Side-chain replacements in a minibinder against a DUF3301 domain-containing protein

The binder covered a largely hydrophobic face of the N-terminal helical region of the target, a DUF3301 domain-containing protein from unclassified Gammaproteobacteria, together with a neighbouring strand bearing charged side chains. It was a 69-residue minibinder with two helices joined by an aspartate-rich loop.

Target: MSGYELALLGGLALLVWYVWDGMRAKERARTAGRRACERADVQFLDDSVVRDKLRLRRASSGRVELCRNFAFEFTSDGERRYRGHVTLCGGQITDLYMEPYRVSSVESPWAGGG

Starting binder: PPPPSELRRRLLSIIARITRPALAYILNDIEARRRYGGDDDDDADEFAIRIALINLRLIEILLENDENQ

Computed backbone of the complex, before any changes:
């Protein structure tokens, strides 16, 4: 087997794995973001999920794991888009954040006593 | 028994058919990241793109060698 054929097979395997693992991670991030938005009673924007950063992290066990940070957008009233992000490390959700947002349907503050 | 050059050509075609959509996926992801105003460079994405381009170039060369035989 020539070195060229081995390089092609290795390159293909790495490329397929990279794309497939990224797709799986993105779908998990989309699901987590949607559920967080449902719990917060805000509208999740399905087409907004974008991988922001990929990096290596050393786990407390000493093993190195791949971390992906995904950005998403949501809206509370359909007028303004807010940002959140989900971090997955080693296939596990390790962080979920939603920026502070305005809620227009909250019971209005009463004008009375103080 | 099947001719080796035909089998090799089919295998090279299959690899190209997988590599091109994988490259397109990565490029689309970079473009989406750029629209959000983030960094449009990622060392992992750049490395994967280089692998895809090298694979396509090697396939091109190997197919040319077969035709020249």
């Amino acid at each position: 087997m020539s070195g060229y054929e081995l390089a092609l097979l290795g390159g293909l395997a790495l490329l397929v794995w990279y794309v497939w693992d990224g797709m799986r991670a993105k779908e998990r991030a989309r699901t987590a973001g949607r559920r967080a938005c449902e719990r917060a009673d805000v509208q999740f924007l399905d087409d907004s999920v974008v991988r922001d950063k990929l990096r290596l992290r050393r786990a407390s066990s000493g093993r190195v794991e791949l971390c992906r940070n995904f950005a998403f957008e949501f809206t509370s009233d359909g007028e303004r888009r807010y940002r959140g992000h989900v971090t997955l490390c080693g296939g596990q959700i390790t962080d979920l954040y939603m920026e502070p947002y305005r809620v227009s349907s909250v019971e209005s503050p009463w004008a009375g006593g103080g | 028994p099947p001719p080796p050059s035909e089998l090799r050509r089919r295998l090279l075609s299959i690899i190209a058919r997988i590599t091109r959509p994988a490259l397109a996926y990565i490029l689309n992801d970079i473009e989406a990241r750029r629209r959000y105003g983030g960094d449009d460079d990622d060392d992992a994405d750049e490395f994967a793109i280089r692998i895809a381009l090298i694979n396509l170039r090697l396939i091109e060369i190997l197919l040319e060698n077969d035709e020249n035989q």

No binder was made or assayed, and all structures and binding outcomes were computed. Each step was compared with the baseline, the best design up to that point. Residues belong to the binder unless marked as the target's.

Step 1. Against the target, D43A made for a better predicted binder and became the baseline. Neither side chain at this helix 2 position held a steady contact. Elsewhere, D29 gained a salt bridge with target K26, and N55 a hydrogen bond to the backbone of target L8. The benefit was presumably indirect, perhaps because alanine suits a helix and eased the crowding of negative charge.

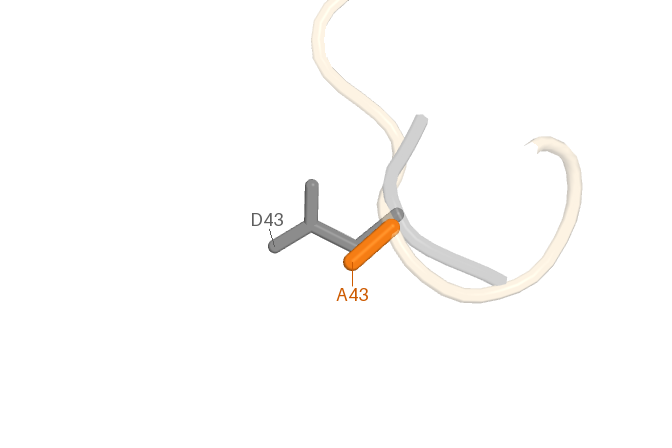
D43A, with no target residue close enough to draw; close-ups show the old side chain in gray, the new in orange and target residues in blue. The close-ups each come from a single predicted structure, whose polar contacts are dashed; only those that persist from model to model count as bonds in the text.

Step 2. The modelled interface for A32L/N55E was far worse than the baseline's, and the pair was dropped. In helix 1, L32 only grazed target K26 and V50. In helix 2, E55 packed against target L8 and G11, but the backbone hydrogen bond moved from target L8 to L12, and I51 lost target L14. A charge on this hydrophobic face may have been costly, although the two replacements were not separated.

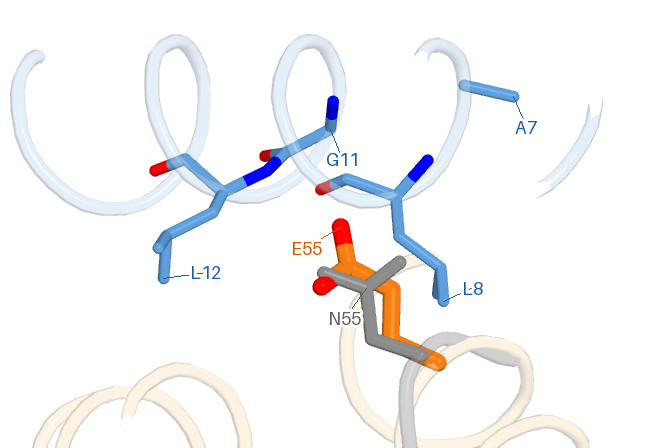
N55E with target A7, L8, G11 and L12.

Step 3. A48S was evaluated for its effect on binding, and the prediction was unfavorable. Serine lay against target Y18 as alanine had, and R33 gained contact with target R51, but the D29 salt bridge and N55 hydrogen bond disappeared. A small polar group probably suited this nonpolar part of the interface poorly. A48 was kept.

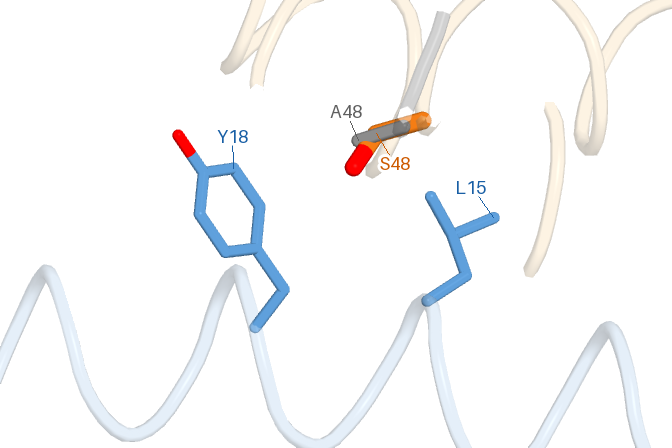
A48S with target L15 and Y18.

Step 4. I59V was predicted to be affinity-neutral and was not adopted. The shorter side chain in helix 2 still rested on target L8, suggesting that isoleucine's extra carbon contributed little.

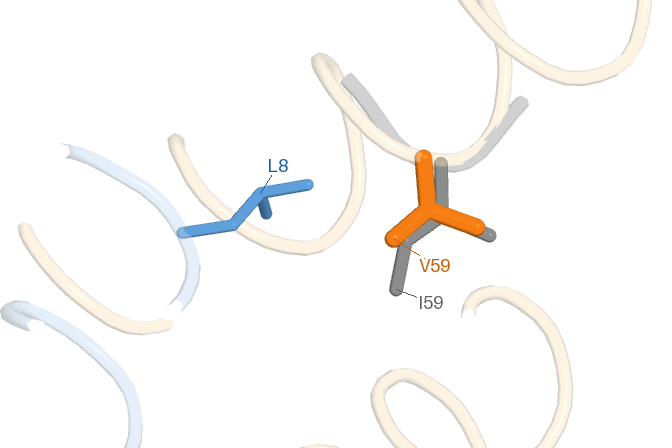
I59V with target L8.

Step 5. According to the prediction, the N55D variant bound worse than the baseline, so asparagine stayed. Like glutamate, aspartate contacted target L8 and G11 and exchanged the backbone hydrogen bond at target L8 for one at L12. Asparagine's amide can donate to a backbone carbonyl, whereas a carboxylate cannot and is costly to remove from water. This could explain why both acidic variants fared poorly.

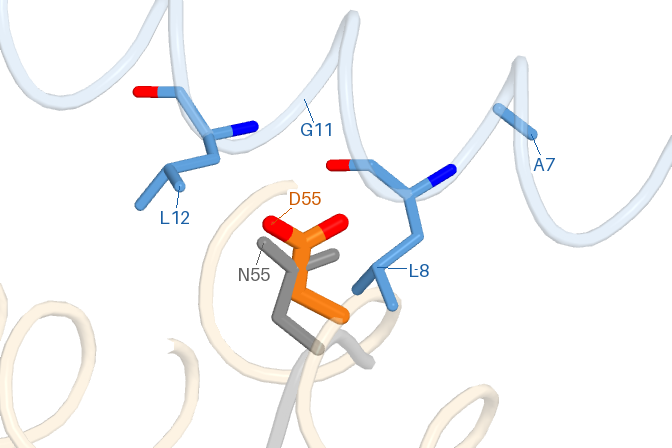
N55D with target A7, L8, G11 and L12.

Step 6. G38L made for a better binder in the model and was carried forward. The loop glycine had made no lasting contact, whereas leucine packed against target D52. R33 also reached target R51, and Y36 formed a hydrogen bond to the backbone of target F72, although D29 lost its salt bridge. The larger side chain may have helped seat the loop on the target's strands.

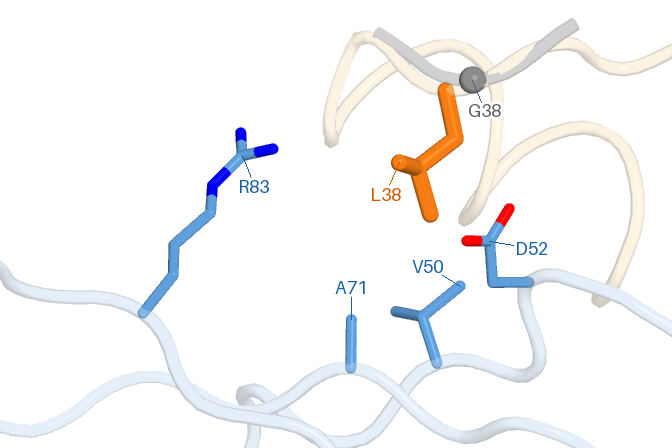
G38L with target V50, D52, A71 and R83.

Step 7. The predicted interface for F47A/I51A was worse than the baseline's, and the pair was discarded. In helix 2, I51 had packed on target G11 and L14, while F47 had only brushed the latter. Neither alanine kept a contact. A52 also lost target L15, and the Y36 and N55 hydrogen bonds to the target backbone disappeared. Loss of hydrophobic bulk over the exposed surface at target G11 was a plausible cause, but neither replacement was tried alone.

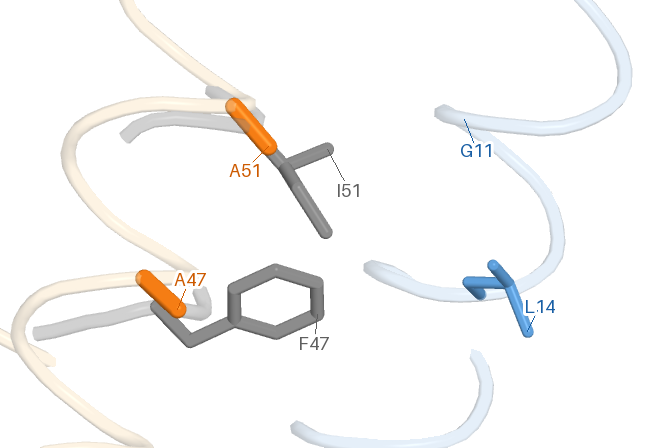
F47A/I51A with target G11 and L14.

Step 8. L12G/D29W was evaluated, and the computed effect on binding was strongly unfavorable. No reliable bound arrangement emerged, and the baseline stood. Both helix 1 residues had been marginal contacts, binder L12 with target L8 and D29 with target K26 and R51. Glycine may have destabilized the helix, or tryptophan may have fitted badly beside the basic pair; the earlier contacts could not settle which.

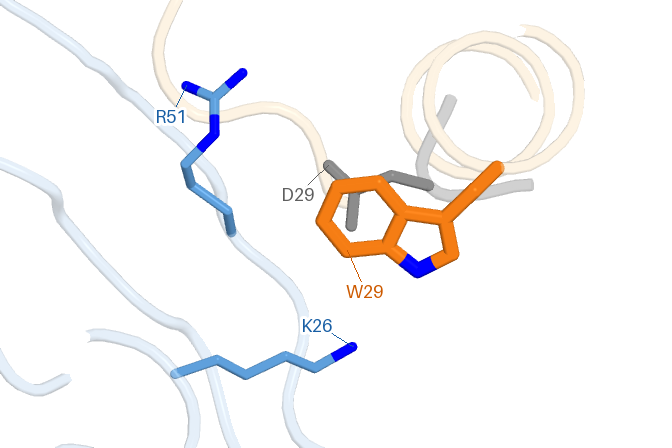
D29W laid onto the earlier design's pose, with target K26 and R51.

Step 9. Y36S/I54R was predicted to be affinity-enhancing and became the baseline. At the end of helix 1, tyrosine had packed on target S48, V50, A71, E73 and R83 and bonded to the backbone of target F72. Serine retained only the hydrogen bond from its own backbone to target R83, while L38 gained target V50. Position 54 in helix 2 had no steady contact before or after. These contacts did not explain the improvement, and neither replacement could be credited alone.

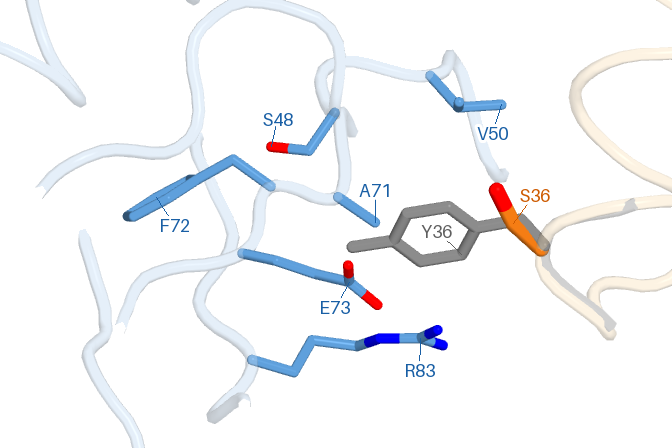
Y36S with target S48, V50, A71, F72, E73 and R83.

Step 10. According to the prediction, A22L/I59V bound about as well as the baseline, which was retained. In helix 1, leucine extended alanine's contact with target L15 to target V16 and V19, while V59 stayed on target L8. The wider hydrophobic coverage brought no evident advantage.

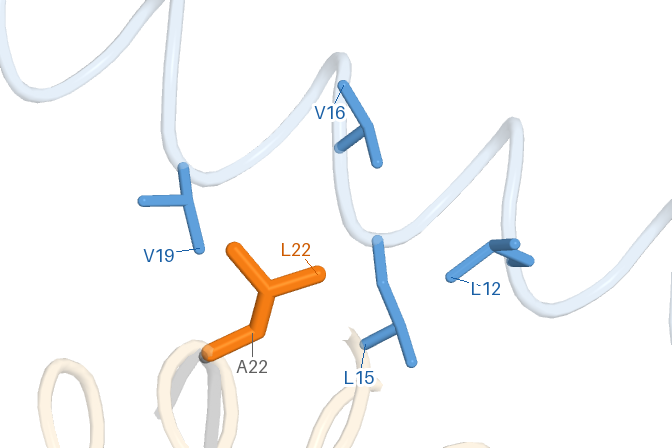
A22L with target L12, L15, V16 and V19.

Step 11. I14L left predicted binding essentially unchanged and was not kept. Neither isomer engaged the target from this helix 1 position, consistent with a conservative exchange outside the interface.

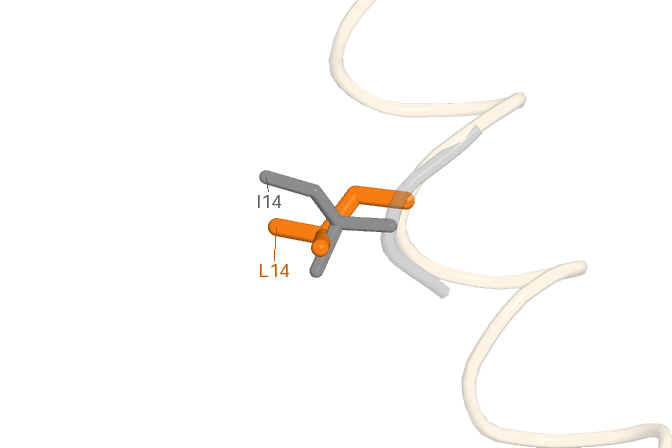
I14L, with no target residue close enough to draw.

Step 12. The modelled interface for R33E was far worse than the baseline's, and arginine was retained. From helix 1, R33 had packed along target V50, R51 and D52 and hydrogen-bonded to the backbone of target R51. With glutamate, the complex could not be placed with confidence. Arginine's reach and hydrogen-bond donors apparently outweighed its proximity to the positive charge of target R51. Glutamate may also have been repelled by target D52 or the binder's acidic loop.

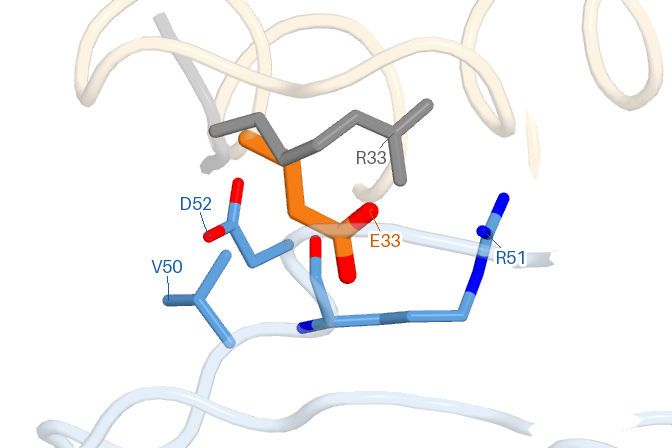
R33E laid onto the earlier design's pose, with target V50, R51 and D52.

Step 13. R8Y/Y25L was assessed for binding, and the prediction was unfavorable, so neither helix 1 replacement was kept. The salt bridge from R8 to target E5 gave way to a hydrogen bond and packing from tyrosine. Y25 had lain across target V19 and M23, which leucine scarcely reached. Losing the charge pair, the broad aromatic surface or both could have accounted for the decline.

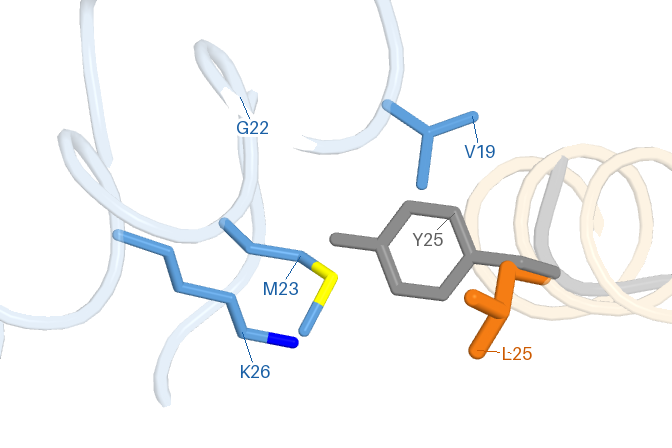
Y25L with target V19, G22, M23 and K26.

Step 14. A48Y was computed to be affinity-neutral, and alanine remained. Tyrosine kept the contact with target Y18 and added target L14 and L15. The site evidently had room for a ring, whose nonpolar surface may explain why it was tolerated where serine was not.

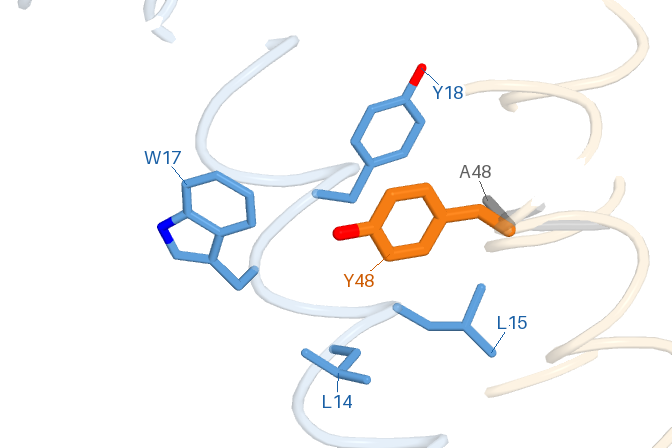
A48Y with target L14, L15, W17 and Y18.

Step 15. According to the prediction, D40P/I59V bound better than the baseline and replaced it. Loop position 40 had no steady contact as either residue, and V59 preserved the packing on target L8. I15 gained contact with target L8, and D45 added a backbone hydrogen bond to target Y18. I59V alone had been neutral on an earlier baseline, which pointed tentatively to the proline, perhaps through a stiffer, less acidic loop. D40P was not tried alone.

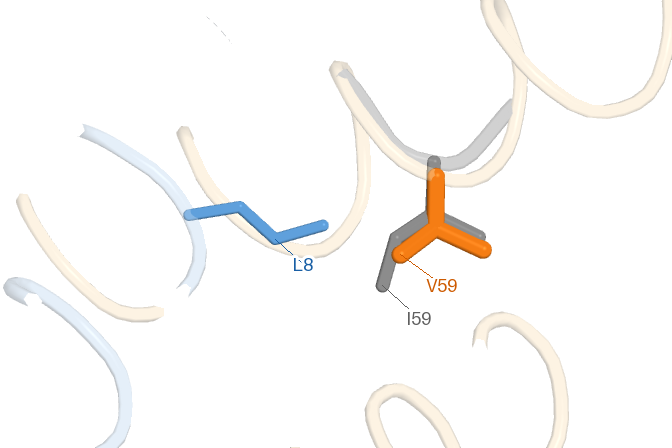
I59V with target L8.

Step 16. A22L/L58I made for a binder of about the same predicted strength and was not adopted. L22 again spanned target L15, V16 and V19. In helix 2, I58 held target L8 but lost leucine's contact with target Y4, and I51 gained target L15 as T19 lost it. Gains and losses may have cancelled, or each may have mattered little.

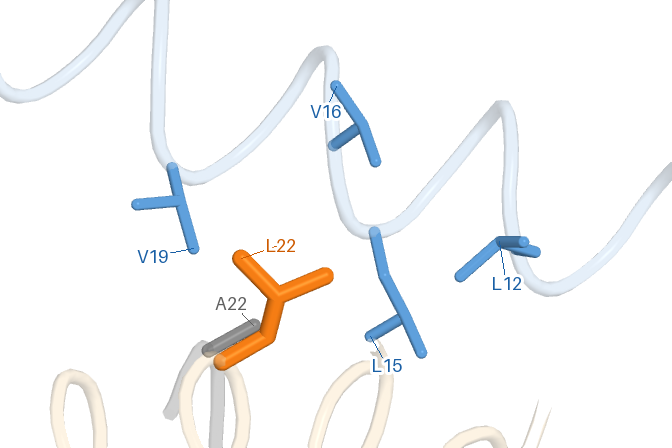
A22L with target L12, L15, V16 and V19.

The best design came from step 15 and carried Y36S/G38L/D40P/D43A/I54R/I59V. It was predicted to bind far better than the starting design, with a confidently modelled interface. In this model, R54 lay against target A7 and hydrogen-bonded to its backbone, contacts not seen when it was introduced.

Final binder: PPPPSELRRRLLSIIARITRPALAYILNDIEARRRSGLDPDDAADEFAIRIALRNLRLVEILLENDENQ

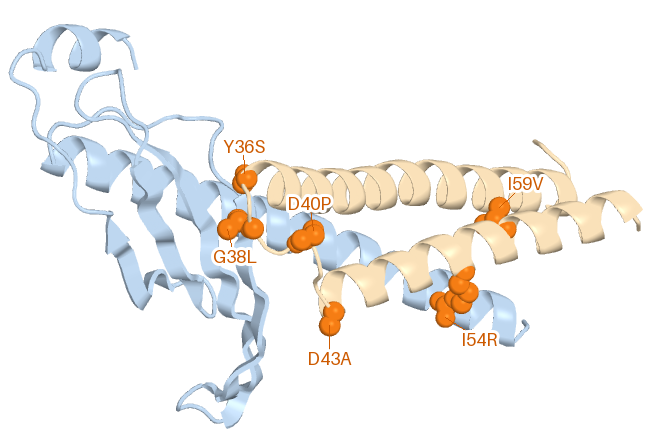
The final complex, with the target in pale blue, the binder in pale orange and side chains that differ from the start as orange spheres.

Overall, the predictions favored nonpolar coverage of the target's helical face, bordered by specific polar contacts. I15, L58 and V59 covered target L8, I51 covered target G11 and L14, and Y25 and I26 lay around target V19. Position 55 favored a neutral amide over an acid, and position 48 accepted alanine or tyrosine in preference to serine. At the target's strand, the models favored arginine at 33 and leucine at 38, with D42 and D45 pairing with target R51; at the other end, R8 paired with target E5. Designs with fewer aspartates in and beside the loop, at 40 and 43, were also preferred, whereas extra bulk at 22 or 48 brought no predicted gain. The predictions argued against acids at 33 or 55, serine at 48, and the combinations F47A/I51A, L12G/D29W and R8Y/Y25L.